# Reading a nanobody interface, substitution by substitution

The surface this nanobody covers is a patchwork of helices, loops and strands, where hydrophobic side chains lie among charged ones and exposed backbone. It belongs to an HTH iclR-type domain-containing protein from Microbacteriaceae. Everything said here about structures and binding comes from computed predictions, not measurements.

Target sequence: MKGNELVWRALADRALEGQRTWRNVADLAYEAGVPSTTAYLALERLESNGTIDRYSRGGLAVVSIDKLLTMLCAWRNLERDTLAWTTREGIGPVLDSKLGPSALGGADAANAILKGRAVADFNEHIVYLPASVNLTTLPAGKEVRVVLMDKRAAKTWSGYSSLAQTYADLFATPGWQSSEFRKALRDSFLRDREWDQEGDVR

Starting nanobody: EVQLVESGGGLVQPGGSLRLSCTASGMVRLIREMGWYRQAPGNQRELAATILANGATDYADSVKGRFTISRDKNTVYLQMNSLKPEDTAVYYCHLEKVTATFIPTNYWGQGTQVTVSS

A model of the two together, with the target as the first chain:
């Protein structure tokens, strides 16, 4: 993911966890793992389209999760971040490895978030792995997309991609199954998350 | 293979408190949820509390406000306050994970007895 996408996902993740406000941009840059200049540039577009409010005293708040997730979906380039395609059996030893963080994305993560049964049958899996993992011995396949795991994801995800990342990856994945999983996530967790109108009128 | 080890059960008076813990043995990855189910004699096993990978919690109506579930890596805790005789049951630790072949699989502990006697 590019630096602006890392900033937007950090904002989205925290907002969905109940933390819409930031005391300063430097803290956001540190958490997103980007230079301060990158964070300032990422915020300019969000401010101009009303996704965030900037405070006169140097902080900011996310006021529209819908706009923020829309931008994440629109910028999500899974092909750019795909390191390899492999088989279910080929990825197994890597997932069983003790050597570092890994996470499932896409429909697997959606199912973990939805606490239940699959919304639809699916046979493509997204696996997030850090850049340090050697992929040269993986057999070629169609079942498992291996995606680059950034440093913040490696520190904060608990075996599954966050709600915001899962939502964006499902949007970026073609097919009706991905659309059904994305709709289920929106209906269960995102529909009641609009903050920008209540109490903001002067 | 995953094994679940429960502790913290026992005998307590009404209004008392207990804290259950359950640790998954081995390197357990891709946990979807951990939780506690309970079964009184002659009854079906029922959910008491669960915590998902993303930290979201769910409680049976009968324990809401009295029980608190929490998780630290491979260990799940159930803080049980204001215990009632109706809470008397065997409490089973539950874990659901996805295997390295992407198959959801459920694991159960042996159970720990909680007895609330007047």
């Amino acid at each position: 993911m590019k630096g602006n996408e890392l900033v937007w996902r950090a904002l989205a993740d925290r907002a969905l966890e109940g933390q819409r406000t930031w005391r300063n941009v430097a803290d956001l840059a540190y958490e997103a793992g980007v230079p301060s200049t990158t964070a300032y540039l990422a915020l300019e577009r969000l401010e101009s389209n009303g996704t965030i409010d900037r405070y006169s005293r140097g902080g900011l708040a996310v006021v529209s999760i819908d706009k923020l997730l829309t931008m994440l979906c629109a910028w999500r380039n899974l092909e750019r971040d795909t390191l390899a395609w492999t088989t279910r059996e080929g990825i197994g030893p890597v997932l069983d490895s003790k050597l570092g963080p890994s996470a499932l994305g896409g429909a697997d993560a959606a199912n973990a978030i939805l606490k239940g049964r699959a919304v639809a049958d699916f046979n493509e899996h997204i696996v997030y792995l850090p850049a340090s993992v050697n992929l040269t011995t993986l057999p070629a396949g169609k079942e498992v997309r291996v995606v680059l795991m950034d440093k913040r994801a490696a520190k904060t995800w608990s075996g599954y991609s966050s709600l915001a990342q899962t939502y964006a990856d499902l949007f970026a994945t073609p097919g009706w199954q991905s659309s059904e999983f994305r709709k289920a996530l929106r209906d269960s967790f995102l529909r009641d998350r609009e903050w920008d109108q209540e109490g903001d009128v002067r | 293979e995953v094994q679940l080890v429960e502790s913290g059960g026992g005998l307590v008076q009404p209004g008392g408190s207990l804290r259950l813990s359950c640790t998954a043995s081995g390197m357990v990855r891709l946990i979807r949820e951990m939780g506690w189910y309970r079964q009184a004699p002659g009854n079906q096993r029922e959910l008491a509390a669960t915590i998902l990978a993303n930290g979201a919690t769910d409680y049976a109506d009968s324990v809401k406000g009295r029980f608190t579930i929490s998780r630290d890596k491979n260990t799940v805790y159930l803080q049980m306050n204001s215990l009632k005789p109706e809470d008397t049951a065997v409490y089973y630790c539950h874990l659901e994970k996805v295997t390295a072949t992407f198959i959801p699989t459920n694991y159960w502990g042996q159970g720990t007895q909680v007895t609330v006697s007047s």

Residues are numbered sequentially along each chain, without an antibody numbering scheme. Each variant is built on, and compared with, the current lead, which is initially the starting nanobody. Substitutions carry forward only when their variant takes the lead.

## 1. M27Y

M27, in the binder's CDR1, rests against target K98. What does tyrosine do there?

The substitution is predicted to be neutral. Y27 touches the same lysine, suggesting that a ring and a flexible chain serve about equally well.

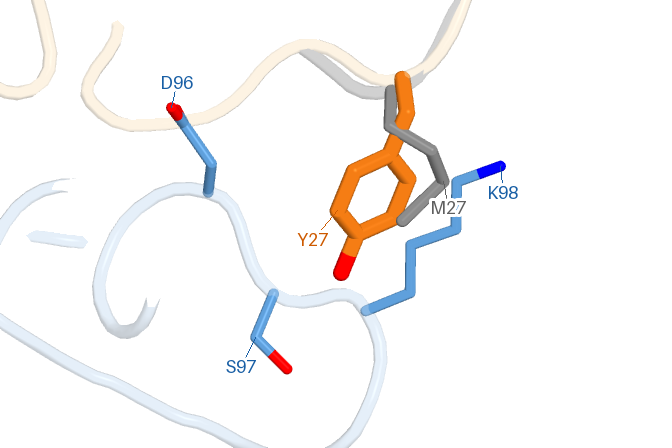
M27Y beside target D96, S97 and K98, with the old side chain gray, the new one orange and target residues blue. Dashes in these pictures mark polar contacts in a single prediction; only those that persist from model to model count as bonds in the text.

## 2. L30R, T50N, F102Q

Binder L30 touches target L104 and G159, and its backbone hydrogen-bonds to Y160. T50 in CDR2 grazes K115, while F102 in CDR3 sits among target R88, I91, L95, L104, H125, V127 and V144. How do polar replacements fare?

Predicted affinity is far lower, and no reliable binding pose emerges. Stripping hydrophobic side chains from around target L104 is a plausible cause, though no substitution is isolated.

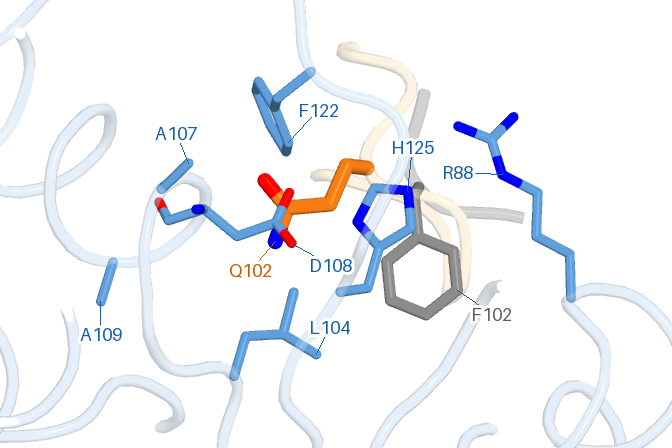
F102Q overlaid on the lead's pose, near target R88, L104 and H125.

## 3. V98F, A100R, F102N

In CDR3, V98 touches target L104, A100 touches G92, and F102 fills its largely hydrophobic pocket. What if the first two grow and the third becomes asparagine?

The combination is predicted to be severely damaging, leaving the binder's placement uncertain. Asparagine probably suits the pocket poorly, but crowding by the larger residues could also contribute.

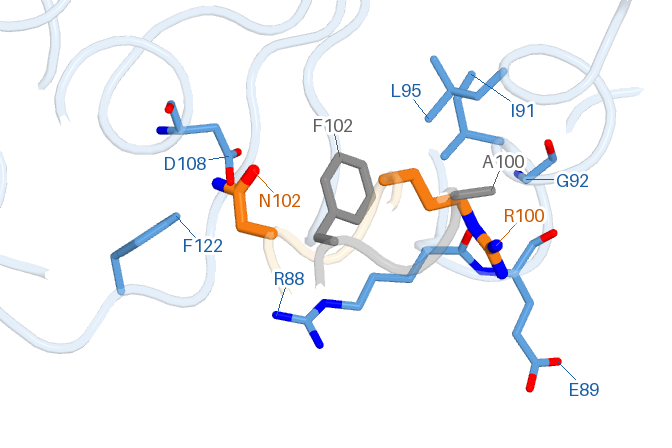
F102N and A100R overlaid on the lead's pose, near target R88, I91, G92 and L95.

## 4. R29S, A56I, T105S

Binder R29 hydrogen-bonds to the backbone of target S97 and G100, whereas A56 and T105 have no consistent contact. What follows from changing all three?

This is a much poorer predicted binder, with no dependable pose. Suspicion falls on R29S, since serine is probably too short to reach that backbone, but the others are not cleared.

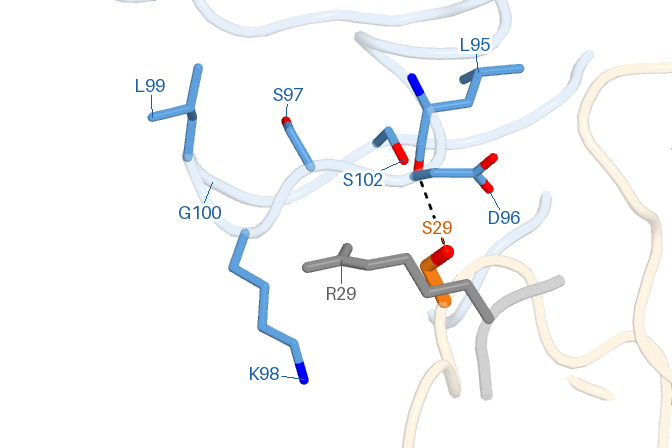
R29S beside the target stretch containing S97, G100 and S102.

## 5. R32V

R32, in CDR1, lies against target N111, A112 and Y160. How does a short, branched side chain compare?

It is computed to be highly unfavorable. V32 keeps only the A112 contact, suggesting that arginine's reach or charged tip matters.

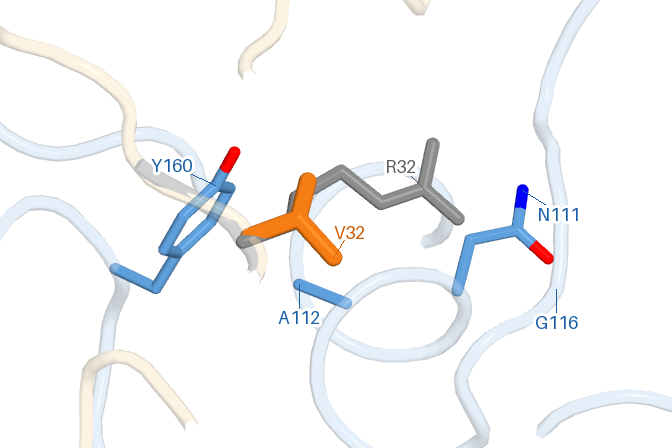
R32V with target N111, A112 and Y160.

## 6. R32Y

Can tyrosine stand in for binder R32 against target N111, A112 and Y160?

Predicted affinity is much lower, and the complex has no trustworthy arrangement. Bulk alone apparently cannot replace a flexible, positively charged chain.

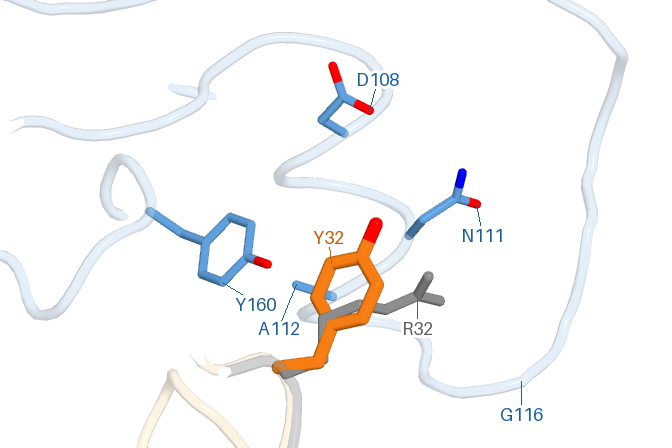
R32Y with target D108, N111, A112 and Y160.

## 7. R32H, T101A

Histidine now replaces binder R32 beside target N111, A112 and Y160, and CDR3's T101, which only brushes R88, becomes alanine. What is the effect?

The pair is predicted to be strongly deleterious, with no settled pose. Histidine is shorter than arginine and mostly uncharged, which fits the earlier results at 32, although T101A may contribute.

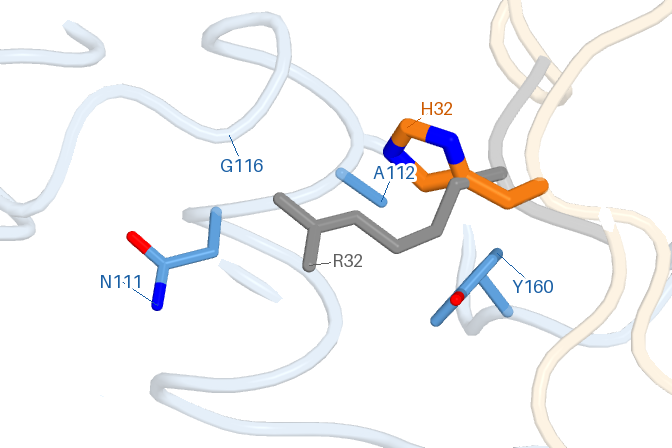
R32H with target N111, A112 and Y160.

## 8. R29K, R32D

Binder R29 bonds to the target backbone at S97 and G100, and R32 contacts N111, A112 and Y160. What happens when one keeps its charge and the other reverses it?

The result is a far poorer predicted binder that cannot be placed reliably. Given how other replacements of R32 fare, the short, acidic aspartate is the likelier culprit.

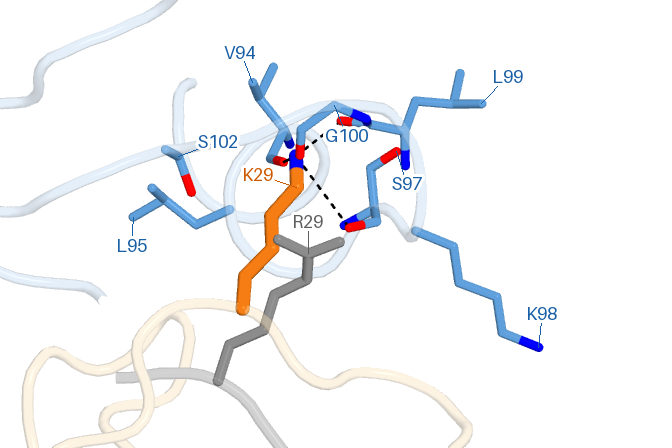
R29K beside target S97, G100 and S102.

## 9. A53L, A100T, F102L

Binder A53 in CDR2 touches target Y160, A100 touches G92, and F102 occupies the pocket around I91 and L104. How does this trio of replacements compare?

Predicted affinity is lower. L53 still meets Y160 and T100 adds L95 and D96, but L102 retains only I91, L104 and H125. Binder L30 gains contact with Y160, while R29 loses its bond to G100. The larger residues may shift the binder's seating.

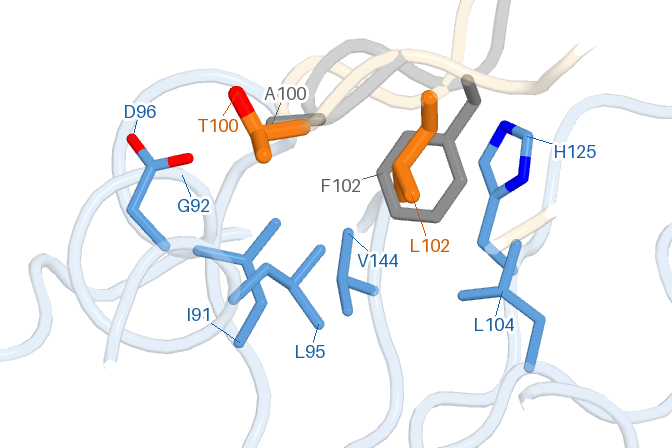
F102L and A100T with target I91, G92, L95, D96 and L104.

## 10. F102L

What does leucine alone do in place of binder F102, among target R88, I91, L95, L104, H125, V127 and V144?

It is predicted to be tolerated, with little change overall. L102 gives up L95 and V144 but keeps the rest, and binder R32 loses touch with Y160. The pocket seems to accept a nonaromatic hydrophobe, so the previous setback probably involves A53L or A100T, perhaps in combination with F102L.

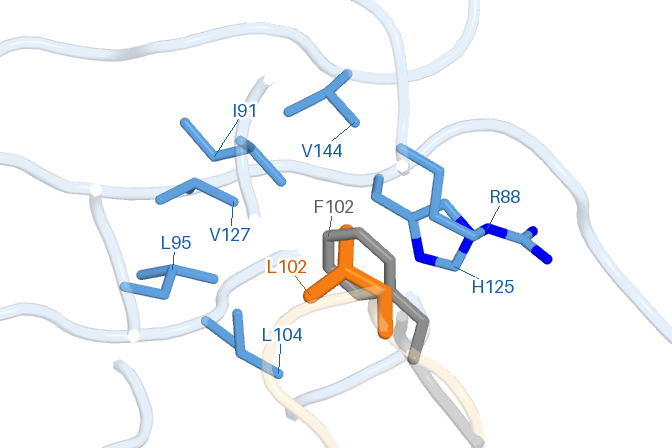
F102L with target R88, I91, L95, L104, H125, V127 and V144.

## 11. E33Q, L52F, N54I

Binder E33 in CDR1 skims target K115. In CDR2, L52 leans on that lysine and N54 grazes I113. What comes of removing a charge and adding hydrophobic bulk?

The set is predicted to be neutral. F52 keeps K115 and I54 settles against I113, while Q33 has no lasting contact and binder R32 loses N111. Gains and losses may cancel.

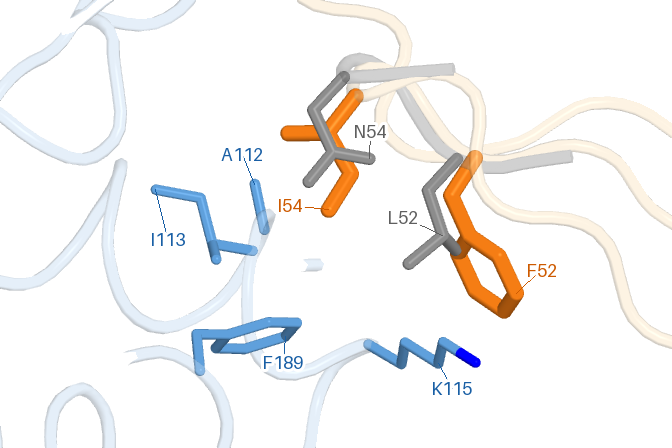
L52F and N54I near target A112, I113 and K115.

## 12. I31R

CDR1's I31 makes only glancing contact with target Y160. What does arginine do there?

It is computed to be very unfavorable, and no credible pose remains. That light contact does not explain the result; isoleucine may help shape the binder's own loop.

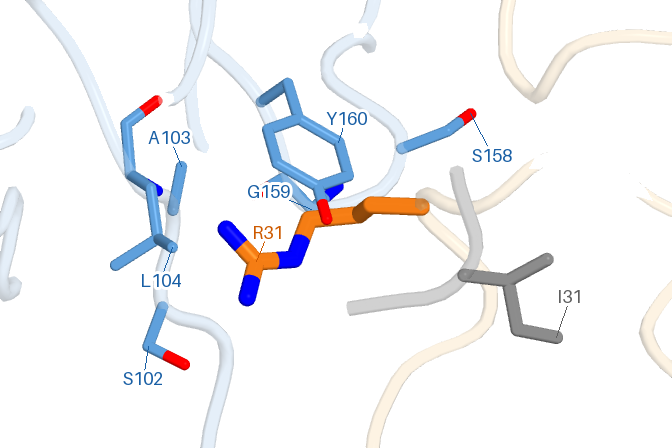
I31R overlaid on the lead's pose, near target S158, G159 and Y160.

## 13. R29Y, T50D, A100M

Binder R29 bonds to the backbone of target S97 and G100, T50 brushes K115, and A100 touches G92. How do tyrosine, aspartate and methionine fare?

They are predicted to be heavily damaging, leaving the binding mode unresolved. Losing arginine's hydrogen bonds or crowding G92 could explain it, but the effects cannot be separated.

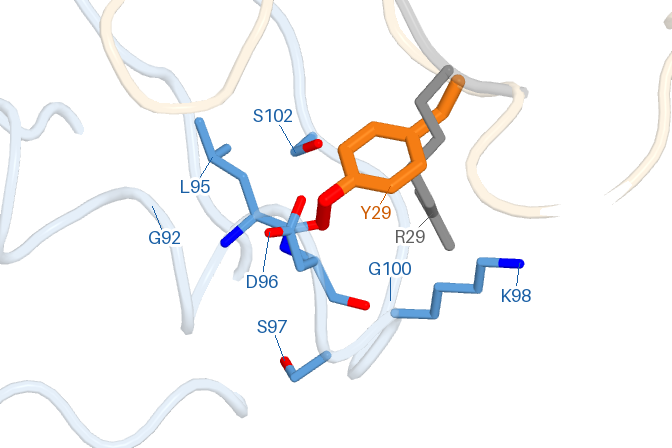
R29Y beside target S97, G100 and S102.

## 14. R29K, I31L, T50H

Binder R29 bonds to the backbone of target S97 and G100, while I31 and T50 lightly touch Y160 and K115, respectively. What does this combination do?

Predicted affinity is about unchanged. K29 keeps the S97 bond, L31 grazes S158 and Y160, and H50 has no stable contact. A long cation at 29 and a hydrophobe at 31 appear sufficient, which further implicates R32D in variant 8.

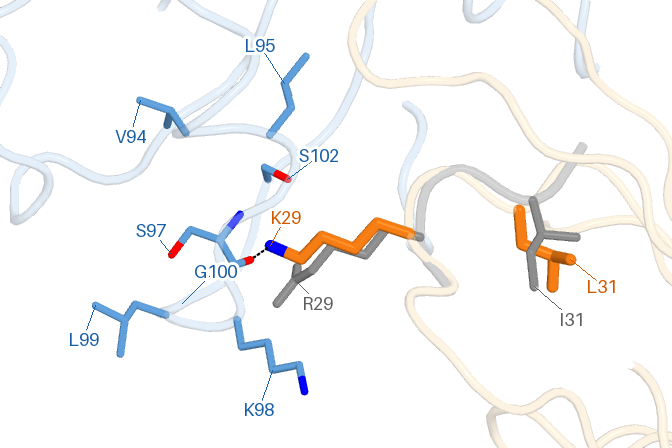
R29K and I31L with target S97, G100 and S102.

## 15. L52N, V98T

Binder L52 rests on target K115, and V98 on L104. What happens when both become polar?

The pair is predicted to be beneficial and becomes the current lead. T98 keeps L104 and adds a hydrogen bond to target Y160. N52 only brushes A112 and I113, and binder M27 gains contact with D96. Threonine adds a hydroxyl within valine's shape, a likely source of the gain, though neither substitution is tested alone.

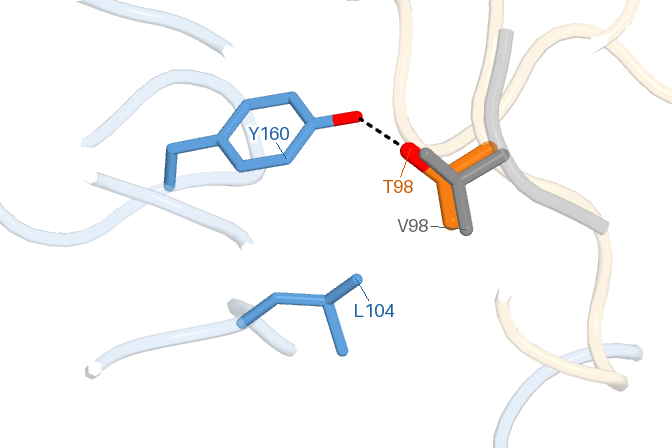
V98T with target L104 and Y160.

## 16. L30F

In the current lead, binder L30 touches target L104 and G159 and bonds through its backbone to Y160. How does phenylalanine compare?

It makes a better predicted binder and is carried forward. F30 preserves those interactions and also lies against L95, S102, A103 and Y160, although binder R32 loses a hydrogen bond to the N111 backbone. The ring probably fills space that leucine leaves empty.

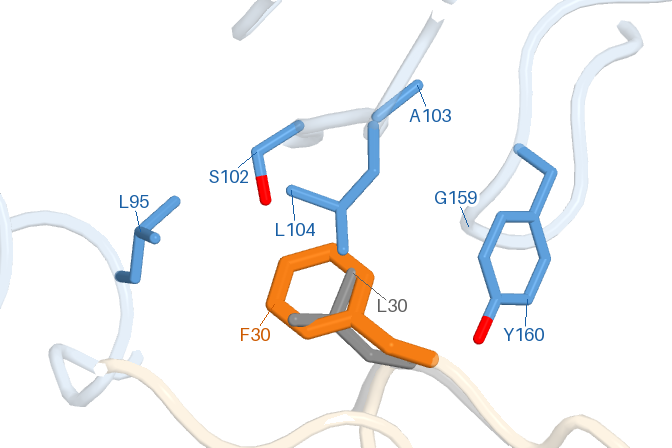
L30F with target L95, S102, A103, L104, G159 and Y160.

## 17. N54Y, T99S, A100S

Binder N54 now rests on target I113, T99 has no regular contact, and A100 touches G92. What do a tyrosine and two serines bring?

They are predicted to be advantageous, and this variant takes the lead. Y54 spreads over target A112, I113, Y160 and S162 and hydrogen-bonds to the S161 backbone. S100 touches G92 and L95 and hydrogen-bonds to D96, while S99 stays uninvolved. Both Y54 and S100 plausibly help, but their shares are unknown.

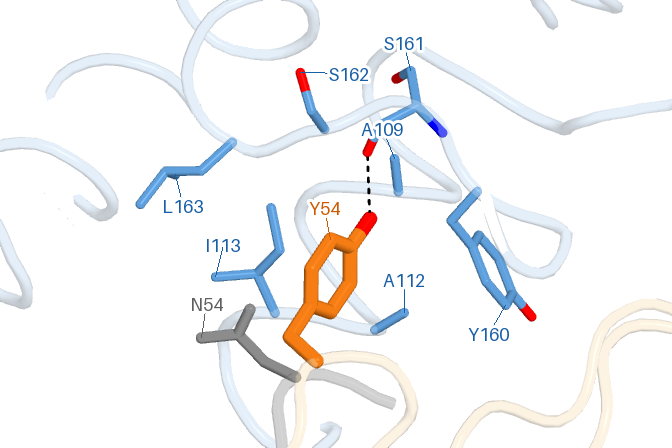
N54Y with target A112, I113, Y160, S161 and S162.

## What this target wants from a binder

The best design overall is variant 17, carrying L30F, L52N, N54Y, V98T, T99S and A100S. It is a far better predicted binder than the starting nanobody, with a confidently modelled interface.

Final nanobody: EVQLVESGGGLVQPGGSLRLSCTASGMVRFIREMGWYRQAPGNQRELAATINAYGATDYADSVKGRFTISRDKNTVYLQMNSLKPEDTAVYYCHLEKTSSTFIPTNYWGQGTQVTVSS

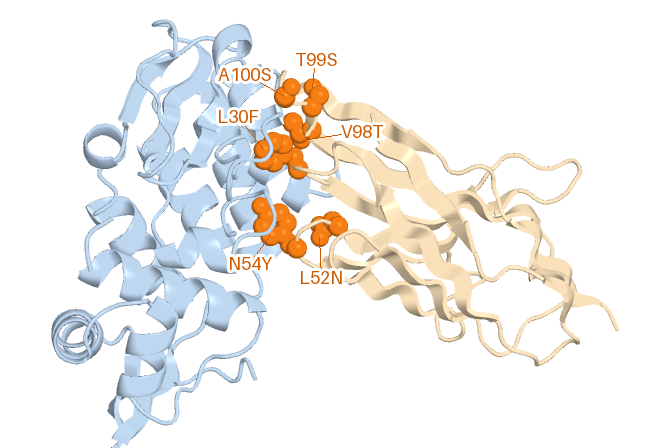
The final complex, with the target pale blue, the binder pale orange and side chains that differ from the start as orange spheres.

The predictions favor hydrophobic side chains on the surface around target L95 and L104: phenylalanine at binder position 30, and phenylalanine or leucine at 102. They also favor arginine at 32, against target N111, A112 and Y160, and a long cation at 29. In the final model, binder R29 hydrogen-bonds to target S102 and the backbone of L95, S97, L99 and G100.

Target Y160 is a hub, contacted by binder F30, R32, A53, Y54 and T98. Hydroxyl-bearing residues that both pack and hydrogen-bond are favored at binder positions 54, 98 and 100, though each arrives with other substitutions.

The predictions argue against replacing R32 or putting arginine at 31. With less certainty, because these changes come in groups, they also discourage polar residues at 30 and 102, losing the charge at 29, and long side chains at 100.